The target was a bacterial YchJ-like middle NTF2-like domain-containing protein.

Target sequence, possibly a single domain: MKNCYCSSDRPFADCCQLFLEGKAKPSTAEALMRSRYSAYVTVDVAYLLKTTHPSTRKLHNAETIENWAKSNSWQRLEIISIVDGGEKDKQGIVEFKVFYLDSESKPQIHHERSNFAKELGKWFFVDGKIIEIII

Starting nanobody (VHH), numbered sequentially: QVQLQESGGGLVQAGGSLRLSCAASGITFNYAIVAWYRQTPGKQRERIAIILMDGSTKYVDSVKGRFTISRDDAKNTMYLQMNSLIPEDTAVYYCNLVRMGSDDVDNFWGRGTQVTVSS

Predicted structure:
């Protein structure tokens, strides 16, 4: 069994695959964030758009998402902090780092603090702020 | 303090095999991506084999099926098994270790080892 891409140490089939295939829905902002990372790894553009909040979804272009997902070699996800976003919450903030090799095989770190909202029992990604790494 | 030390290069006749080794000191392979590159005079260094963090491997087409990259984390050593060598494989071969820590990325290179394939 392959471990999940999201670095949870659980099998993919028991973790993000359930959400990507629609067999379950993420109950927390963190679970949604992890599933969206796995969607980038598997180039599941439909899942990424579907889980983006309707108010911000139009700001995203499917071709741009697909090109970015395909051009990078995703290596690891690390959750830095979580504010709210639990099963009983309607809002949450997840700060995370994504480690990848870019199209020139150079190592990169994407550091983001993302806002999530729950509507009608479903969590959505709303928007995020990229945090620059100071050397 | 971190050093990569290559060994196993040399002269070999076409059709032959070589096994390159690269031992790392001062660092472990946690969160490491390991790769082999090669460079011929006048050309840019080319990545020919890589092991990604999930253990999967990728090769450029010119070596696929003939070369095998591997790693032994207990020995902090990576390897390149090169079979069915052809004169076009003549190059300086470099091992590369990239370690992606939470706040930084470390990128280490070996000094290179010459592989010469004679016809």
């Amino acid at each position: 069994m392959k471990n999940c891409y999201c670095s949870s140490d659980r099998p993919f089939a028991d973790c993000c695959q359930l959400f990507l295939e629609g067999k379950a829905k993420p109950s927390t902002a963190e679970a949604l964030m992890r599933s969206r990372y796995s969607a980038y790894v598997t180039v599941d553009v439909a899942y990424l758009l579907k889980t983006t909040h309707p108010s911000t979804r139009k700001l995203h272009n499917a071709e741009t998402i697909e090109n970015w997902a395909k051009s990078n070699s995703w290596q690891r996800l690390e959750i830095i902090s979580i504010v709210d976003g639990g099963e009983k919450d309607k809002q949450g903030i997840v700060e995370f780092k994504v480690f990848y090799l870019d199209s020139e095989s150079k190592p990169q770190i994407h550091h983001e603090r993302s806002n999530f909202a729950k509507e009608l029992g479903k969590w959505f990604f709303v928007d995020g702020k990229i945090i620059e790494i100071i050397i | 303090q971190v050093q990569l030390q290559e060994s196993g290069g040399g002269l070999v006749q076409a059709g032959g095999s070589l096994r390159l080794s690269c031992a790392a000191s001062g660092i472990t392979f946690n969160y490491a991506i390991v790769a082999w590159y090669r460079q011929t005079p006048g050309k840019q260094r080319e990545r020919i084999a890589i092991i990604l963090m999930d253990g999967s491997t990728k090769y450029v087409d010119s070596v696929k099926g003939r070369f095998t990259i591997s790693r032994d984390d207990a020995k902090n050593t990576m390897y390149l098994q090169m079979n069915s060598l052809i004169p076009e494989d003549t190059a300086v071969y470099y091992c590369n270790l990239v370690r992606m820590g939470s706040d930084d990325v470390d990128n280490f290179w070996g000094r290179g080892t010459q592989v010469t394939v004679s016809s």

Every structure and every effect on binding described here came from computation rather than experiment.

## Mutant 1: D103S

Asp103, in the binder's CDR3, formed a salt bridge with target Lys97 and was replaced by serine. Predicted affinity decreased relative to the starting design, which remained the running best. The mutant could not be placed reliably on the target. Serine is short and uncharged, so losing the charge pair was the likely cause.

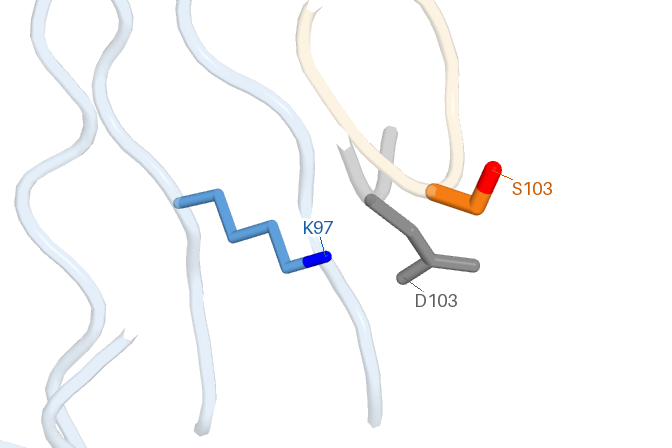
D103S near target Lys97, with the old side chain gray, the new one orange and target residues blue. Throughout, dashed lines are the polar contacts of just the one model drawn; the text follows the consensus of the predictions, so the two can differ.

## Mutant 2: M100W

Met100 in CDR3 lay against target Phe99, Tyr100, Leu101 and Pro107, and its backbone hydrogen-bonded to target Arg76. With M100W installed, the nanobody was predicted to be a superior binder and became the running best.

Tryptophan kept that packing, reached target Gln75 and Ile109, and donated a hydrogen bond to the target's Gln108 backbone. Binder Ser102 traded its hydrogen bond to target Glu78 for one to Lys97, while binder Tyr31 and Val105 left target Arg76 and Ile109, respectively. The broad indole ring probably covered this largely hydrophobic strand surface better than methionine, while adding a donor that methionine's side chain lacks.

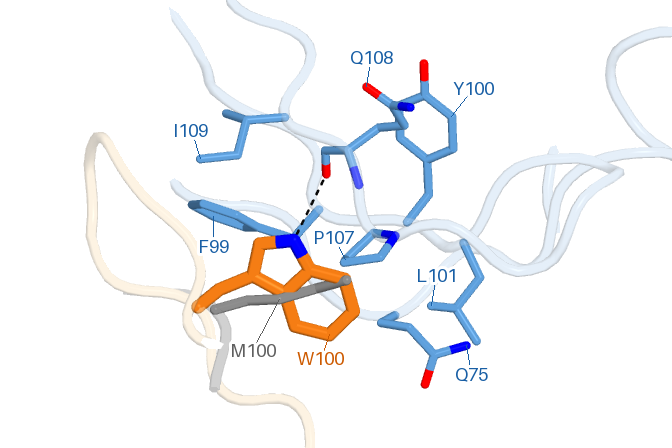
M100W among target Gln75, Phe99, Tyr100, Leu101, Pro107, Gln108 and Ile109.

## Mutant 3: I33Y/I50V/L52K

Binder Ile33 in CDR1 rested on target Gln75 and Leu101. In CDR2, Ile50 grazed the same leucine and Leu52 met the same glutamine. The three replacements severely impaired predicted binding and were discarded. No dependable bound structure emerged. A bulky ring and a new charge may have disrupted this snug patch, though their effects could not be separated.

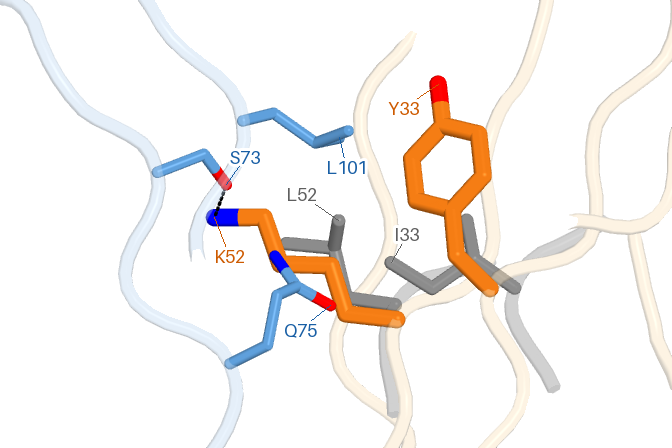
I33Y and L52K beside target Ser73, Gln75 and Leu101.

## Mutant 4: G101K/D104T

In CDR3, Gly101 brushed target Phe99 and Ile109, and Asp104 brushed Ile109. Predicted binding after G101K/D104T was better than that of the running best, so both were carried forward. The new residues made the same faint contacts, which left the gain unexplained. A change in the loop's flexibility or charge was one possibility.

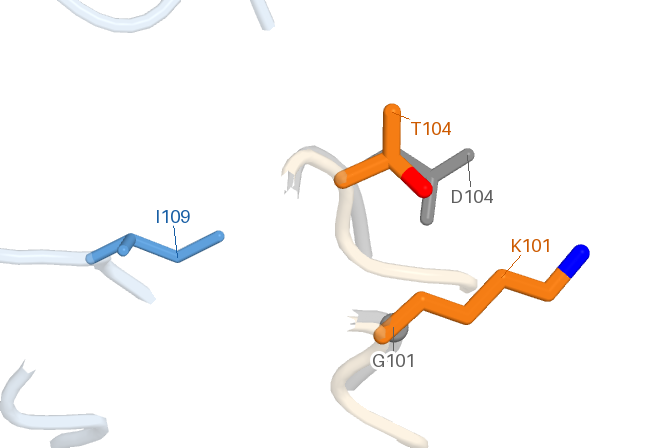
G101K and D104T near target Ile109.

## Mutant 5: Y31F/I33M/D54P

In CDR1, Tyr31 now had no stable partner, and Ile33 touched target Gln75 and Leu101. Asp54 in CDR2 only skimmed target Lys2. Together the replacements greatly boosted predicted binding, and this mutant became the running best.

The Phe31 backbone hydrogen-bonded to target Gln75, Met33 kept only the leucine contact, and Pro54 settled against Lys2, Asn3 and Tyr5 in the target's N-terminal loop. Target Ser73 also gained a hydrogen bond from framework Arg47 and packing from binder Leu52. Proline restricts the backbone and offers a nonpolar ring, which may have helped seat CDR2, but no single replacement could be credited.

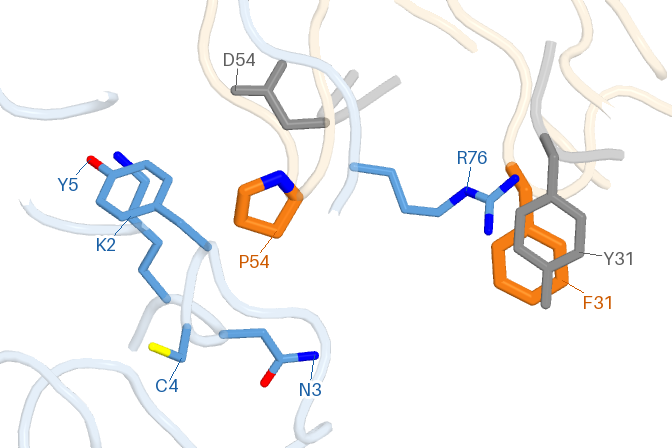
D54P and Y31F with target Lys2, Asn3, Cys4, Tyr5 and Arg76.

## Mutant 6: M53S/K101I

Met53 in CDR2 held target Gln75 through packing and a backbone hydrogen bond, while Lys101 in CDR3 lay at the edge of target Phe99 and Ile109. Once M53S/K101I was introduced, the binder was predicted to bind more loosely, and the pair was dropped.

Ser53 kept both interactions, Ile101 found no steady partner, and binder Met33 reached target Gln75. However, binder Phe31 and Leu52 lost their hold on that glutamine, and the Ser102 backbone released target Lys97. The cost seemed to fall on neighbors of the replaced residues.

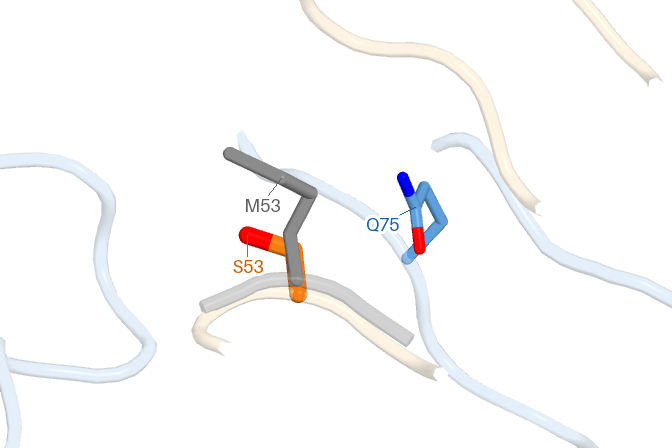
M53S beside target Gln75.

## Mutant 7: A32N/M33L/M53V

Binder Ala32 in CDR1 lightly touched target Gln75, Met33 lay on target Leu101, and Met53 gripped Gln75. Predicted affinity fell sharply relative to the running best, which stayed in place. The bound arrangement became uncertain. Branched side chains may have fitted less readily than flexible methionines, or asparagine may have crowded the alanine's position.

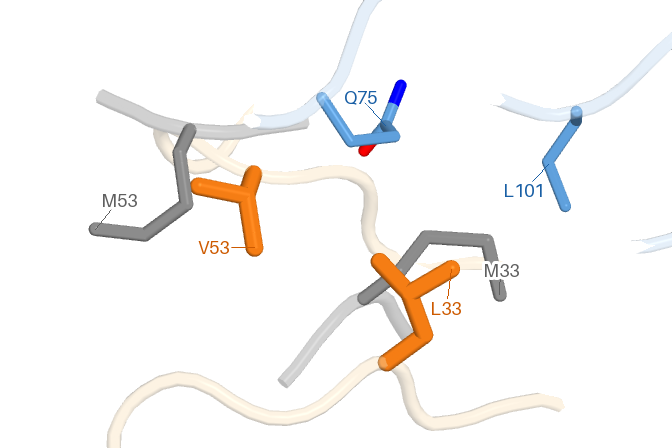
M53V and M33L with target Gln75 and Leu101.

## Mutant 8: S102I/D103N

Both CDR3 residues engaged target Lys97, Ser102 through side-chain and backbone hydrogen bonds and Asp103 through its salt bridge. With S102I/D103N installed, the nanobody was predicted to be a far inferior binder and was set aside. It had no convincing position on the target. Removing both the hydroxyl and the negative charge probably left the lysine poorly paired, consistent with D103S.

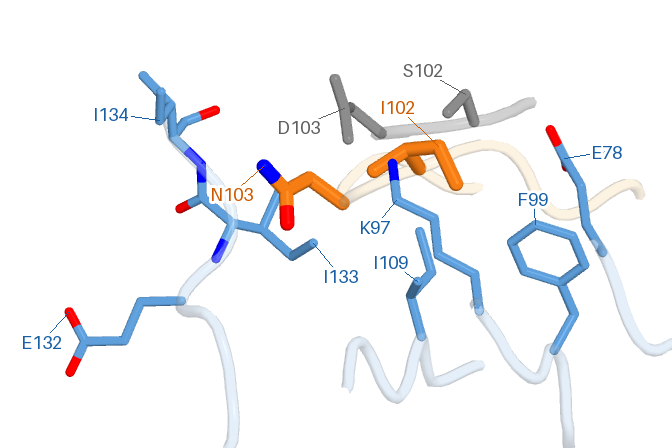
S102I and D103N, laid onto the earlier design's pose, near target Lys97, Phe99, Ile109 and Ile133.

## Mutant 9: T104R

Thr104 in CDR3 made only glancing contact with target Ile109. T104R strongly impaired predicted binding and was not kept. Arginine touched the isoleucine just as lightly, and binder Val105 even regained packing there, so the contacts did not explain the loss. A long, positive side chain might have disturbed the neighboring Asp103 and its pairing with target Lys97.

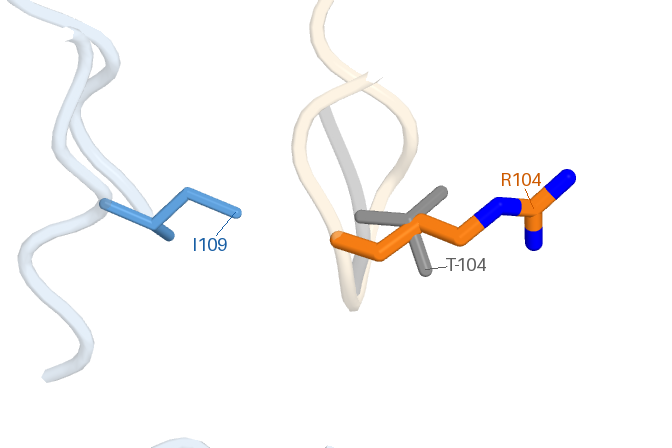
T104R near target Ile109.

## Mutant 10: M33V/M53I

Binder Met33 covered target Leu101, and Met53 packed and hydrogen-bonded at target Gln75. Predicted binding after M33V/M53I was much worse than that of the running best, so both methionines stayed.

Val33 touched the glutamine instead of the leucine, while Ile53 preserved its predecessor's contacts. Binder Phe31 lost its backbone bond to target Gln75, and binder Arg47 and Leu52 lost target Ser73. These contacts had all appeared with mutant 5, suggesting that the stiffer, beta-branched pair partly undid that fit.

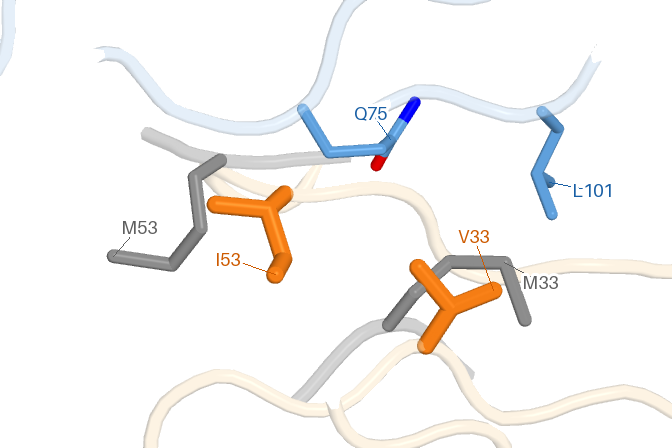
M53I and M33V beside target Gln75 and Leu101.

## Mutant 11: K58Y

Lys58 in CDR2 had no lasting contact with the target. In this binder, K58Y did not appreciably alter predicted binding, and the lysine was retained. Tyrosine found no partner either, so the position probably lay outside the working interface.

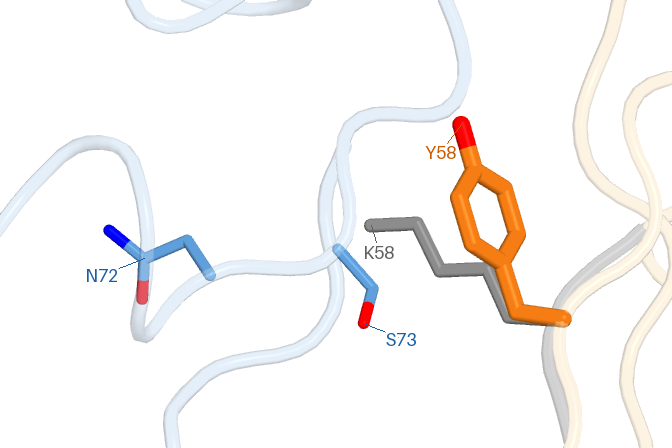
K58Y with target Asn72 and Ser73.

## Mutant 12: V98F/W100N

In CDR3, Val98 leaned on target Pro107. Trp100 spanned the target patch around Phe99, Leu101 and Pro107, with hydrogen bonds to target Arg76 and Gln108. Once V98F/W100N was introduced, the binder was expected to bind far more loosely, and it was rejected. No trustworthy complex was obtained. Asparagine could hardly replace the indole's nonpolar surface, and phenylalanine may have crowded the proline.

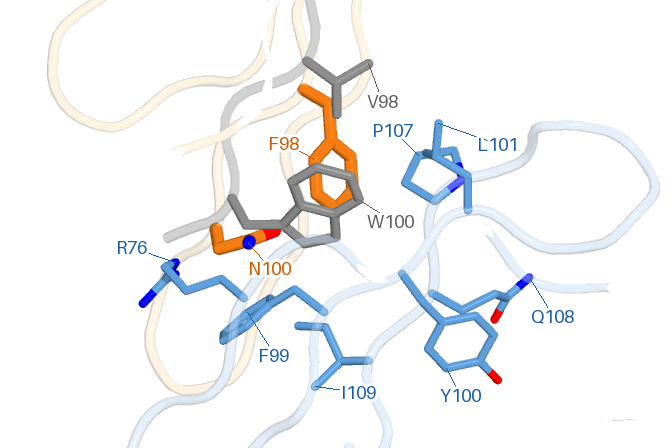
W100N and V98F among target Arg76, Phe99, Tyr100, Leu101, Pro107, Gln108 and Ile109.

## Mutant 13: D103E/T104I

Binder Asp103 paired with target Lys97, and Thr104 skimmed target Ile109. Predicted affinity decreased relative to the running best, which was retained.

Glu103 preserved the salt bridge and reached target Ile133, while Ile104 made no steady contact and binder Val105 picked up target Ile109. Binder Ser102, however, lost its hydrogen bonds to the lysine. Glutamate's extra methylene may have shifted the loop, although T104I could also have contributed. Keeping the charge was not enough in this mutant.

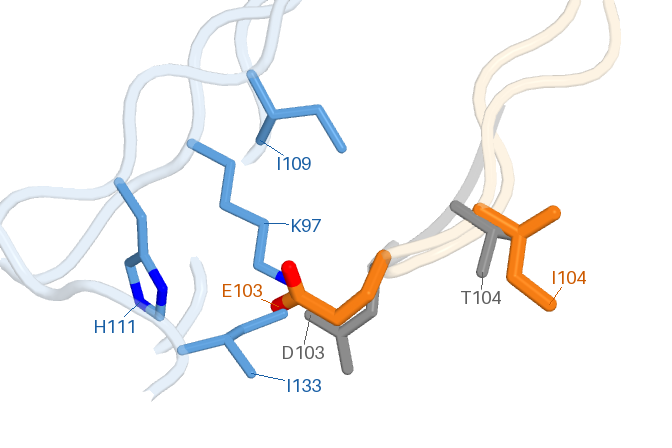
D103E and T104I with target Lys97, Ile109, His111 and Ile133.

## Mutant 14: W100L/S102A

Binder Trp100 filled the patch around target Phe99 and Pro107, and Ser102 hydrogen-bonded to target Lys97. With W100L/S102A installed, the nanobody was modelled as a much poorer binder and went no further. Its placement was unresolved. Leucine is hydrophobic but smaller than tryptophan, and neither new side chain can hydrogen-bond, so both attachment points were probably weakened.

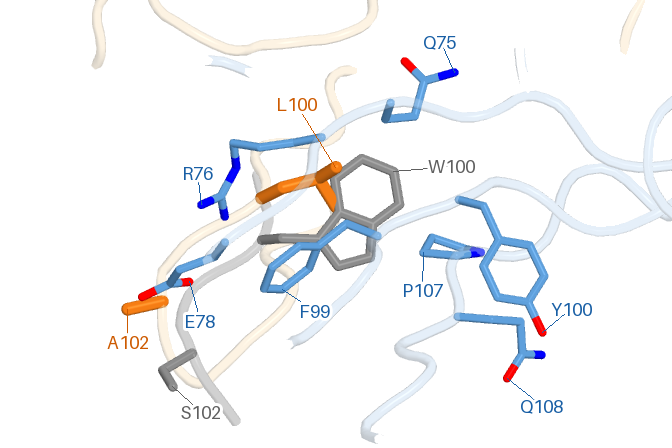
W100L and S102A near target Gln75, Arg76, Glu78, Phe99, Pro107 and Gln108.

## Mutant 15: D103Y/V105L

In CDR3, Asp103 supplied the salt bridge to target Lys97, and Val105 sat against target Pro107. D103Y/V105L badly impaired predicted binding and was abandoned. No well-defined binding mode was found. Loss of the acid again offered a plausible reason, leaving the leucine's own effect unknown.

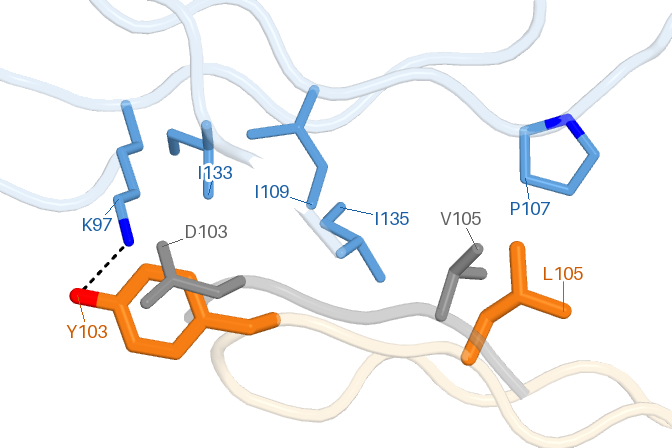
D103Y and V105L with target Lys97, Pro107, Ile109, Ile133 and Ile135.

## Mutant 16: L52F/W100S/D103T

Binder Leu52 touched target Ser73 and Gln75, Trp100 covered the hydrophobic patch, and Asp103 paired with target Lys97. Predicted binding after these replacements was far worse than that of the running best, and none was kept. The mutant could not be positioned with any certainty. Losing the indole and the acid together was probably enough, whatever phenylalanine did.

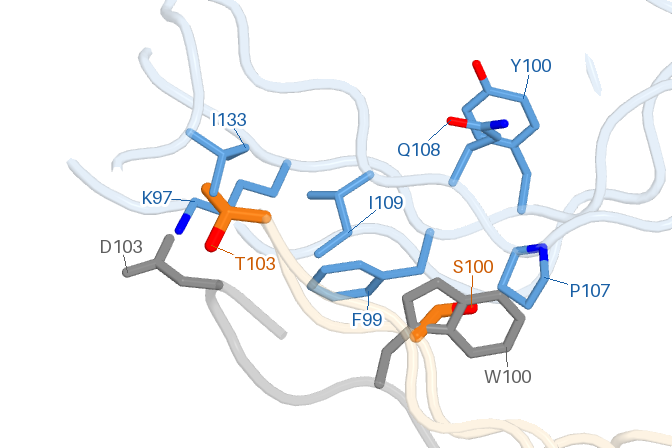
W100S and D103T, laid onto the earlier design's pose, near target Lys97, Phe99, Pro107 and Ile109.

## Mutant 17: L52F/V105P

Leu52 in CDR2 rested on target Ser73 and Gln75, and Val105 in CDR3 on target Pro107. In this binder, L52F/V105P greatly reduced predicted binding, leaving the running best unchanged.

Pro105 kept its contact, but Phe52 met target Ser73 and Trp74 and left Gln75, which binder Met33 now touched. Binder Met53 gained packing on target Tyr5 and Val41 but lost its backbone bond to Gln75, and Pro54 slipped off target Lys2 and Asn3. The larger ring probably displaced CDR2, though a proline effect on CDR3 could not be excluded.

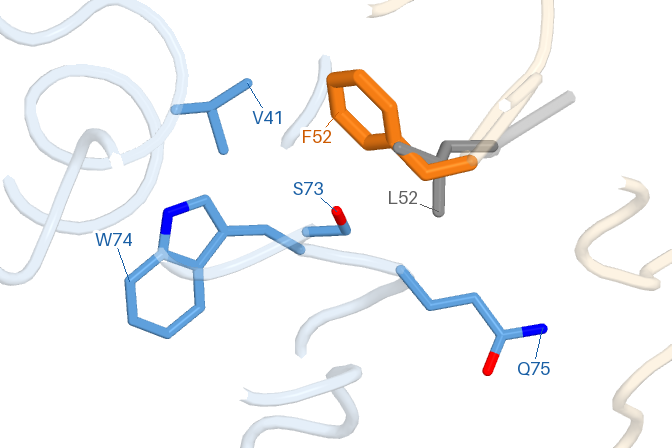
L52F with target Val41, Ser73, Trp74 and Gln75.

## What the predictions favored

The overall best was mutant 5, carrying Y31F/I33M/D54P/M100W/G101K/D104T. It was predicted to bind far better than the starting design, with a confidently modelled interface.

Final sequence: QVQLQESGGGLVQAGGSLRLSCAASGITFNFAMVAWYRQTPGKQRERIAIILMPGSTKYVDSVKGRFTISRDDAKNTMYLQMNSLIPEDTAVYYCNLVRWKSDTVDNFWGRGTQVTVSS

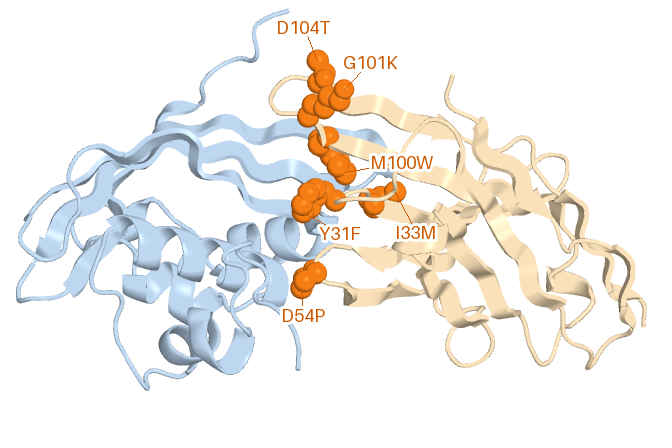
The whole final complex, with the target pale blue, the binder pale orange and side chains that differ from the start as orange spheres.

In CDR3, the predictions favored a large aromatic donor, Trp100, over the target's strand surface at Phe99, Tyr100, Leu101, Pro107 and Ile109, hydrogen-bonded to the Gln108 backbone. Binder Val98, Val105 and Asn107 added packing on target Pro107. Target Lys97 was best served by a small hydroxyl and a short acid, binder Ser102 and Asp103. Those positions and the tryptophan had the clearest support.

Across CDR1 and CDR2, the favored arrangement bonded the Phe31 and Met53 backbones to target Gln75, with flexible Met33 on target Leu101, mid-sized Leu52 on Ser73 and Gln75, and Pro54 against the target's N-terminal loop. Framework Arg47 hydrogen-bonded to target Ser73 and Ser105, while binder position 58 seemed to matter little.

The predictions argued against losing the acid at binder position 103, shrinking Trp100 or placing arginine at 104. They also disfavored combinations that exchanged the methionines at 33 and 53 for branched residues, or put an aromatic or charged side chain at 52, although those replacements were never tested singly.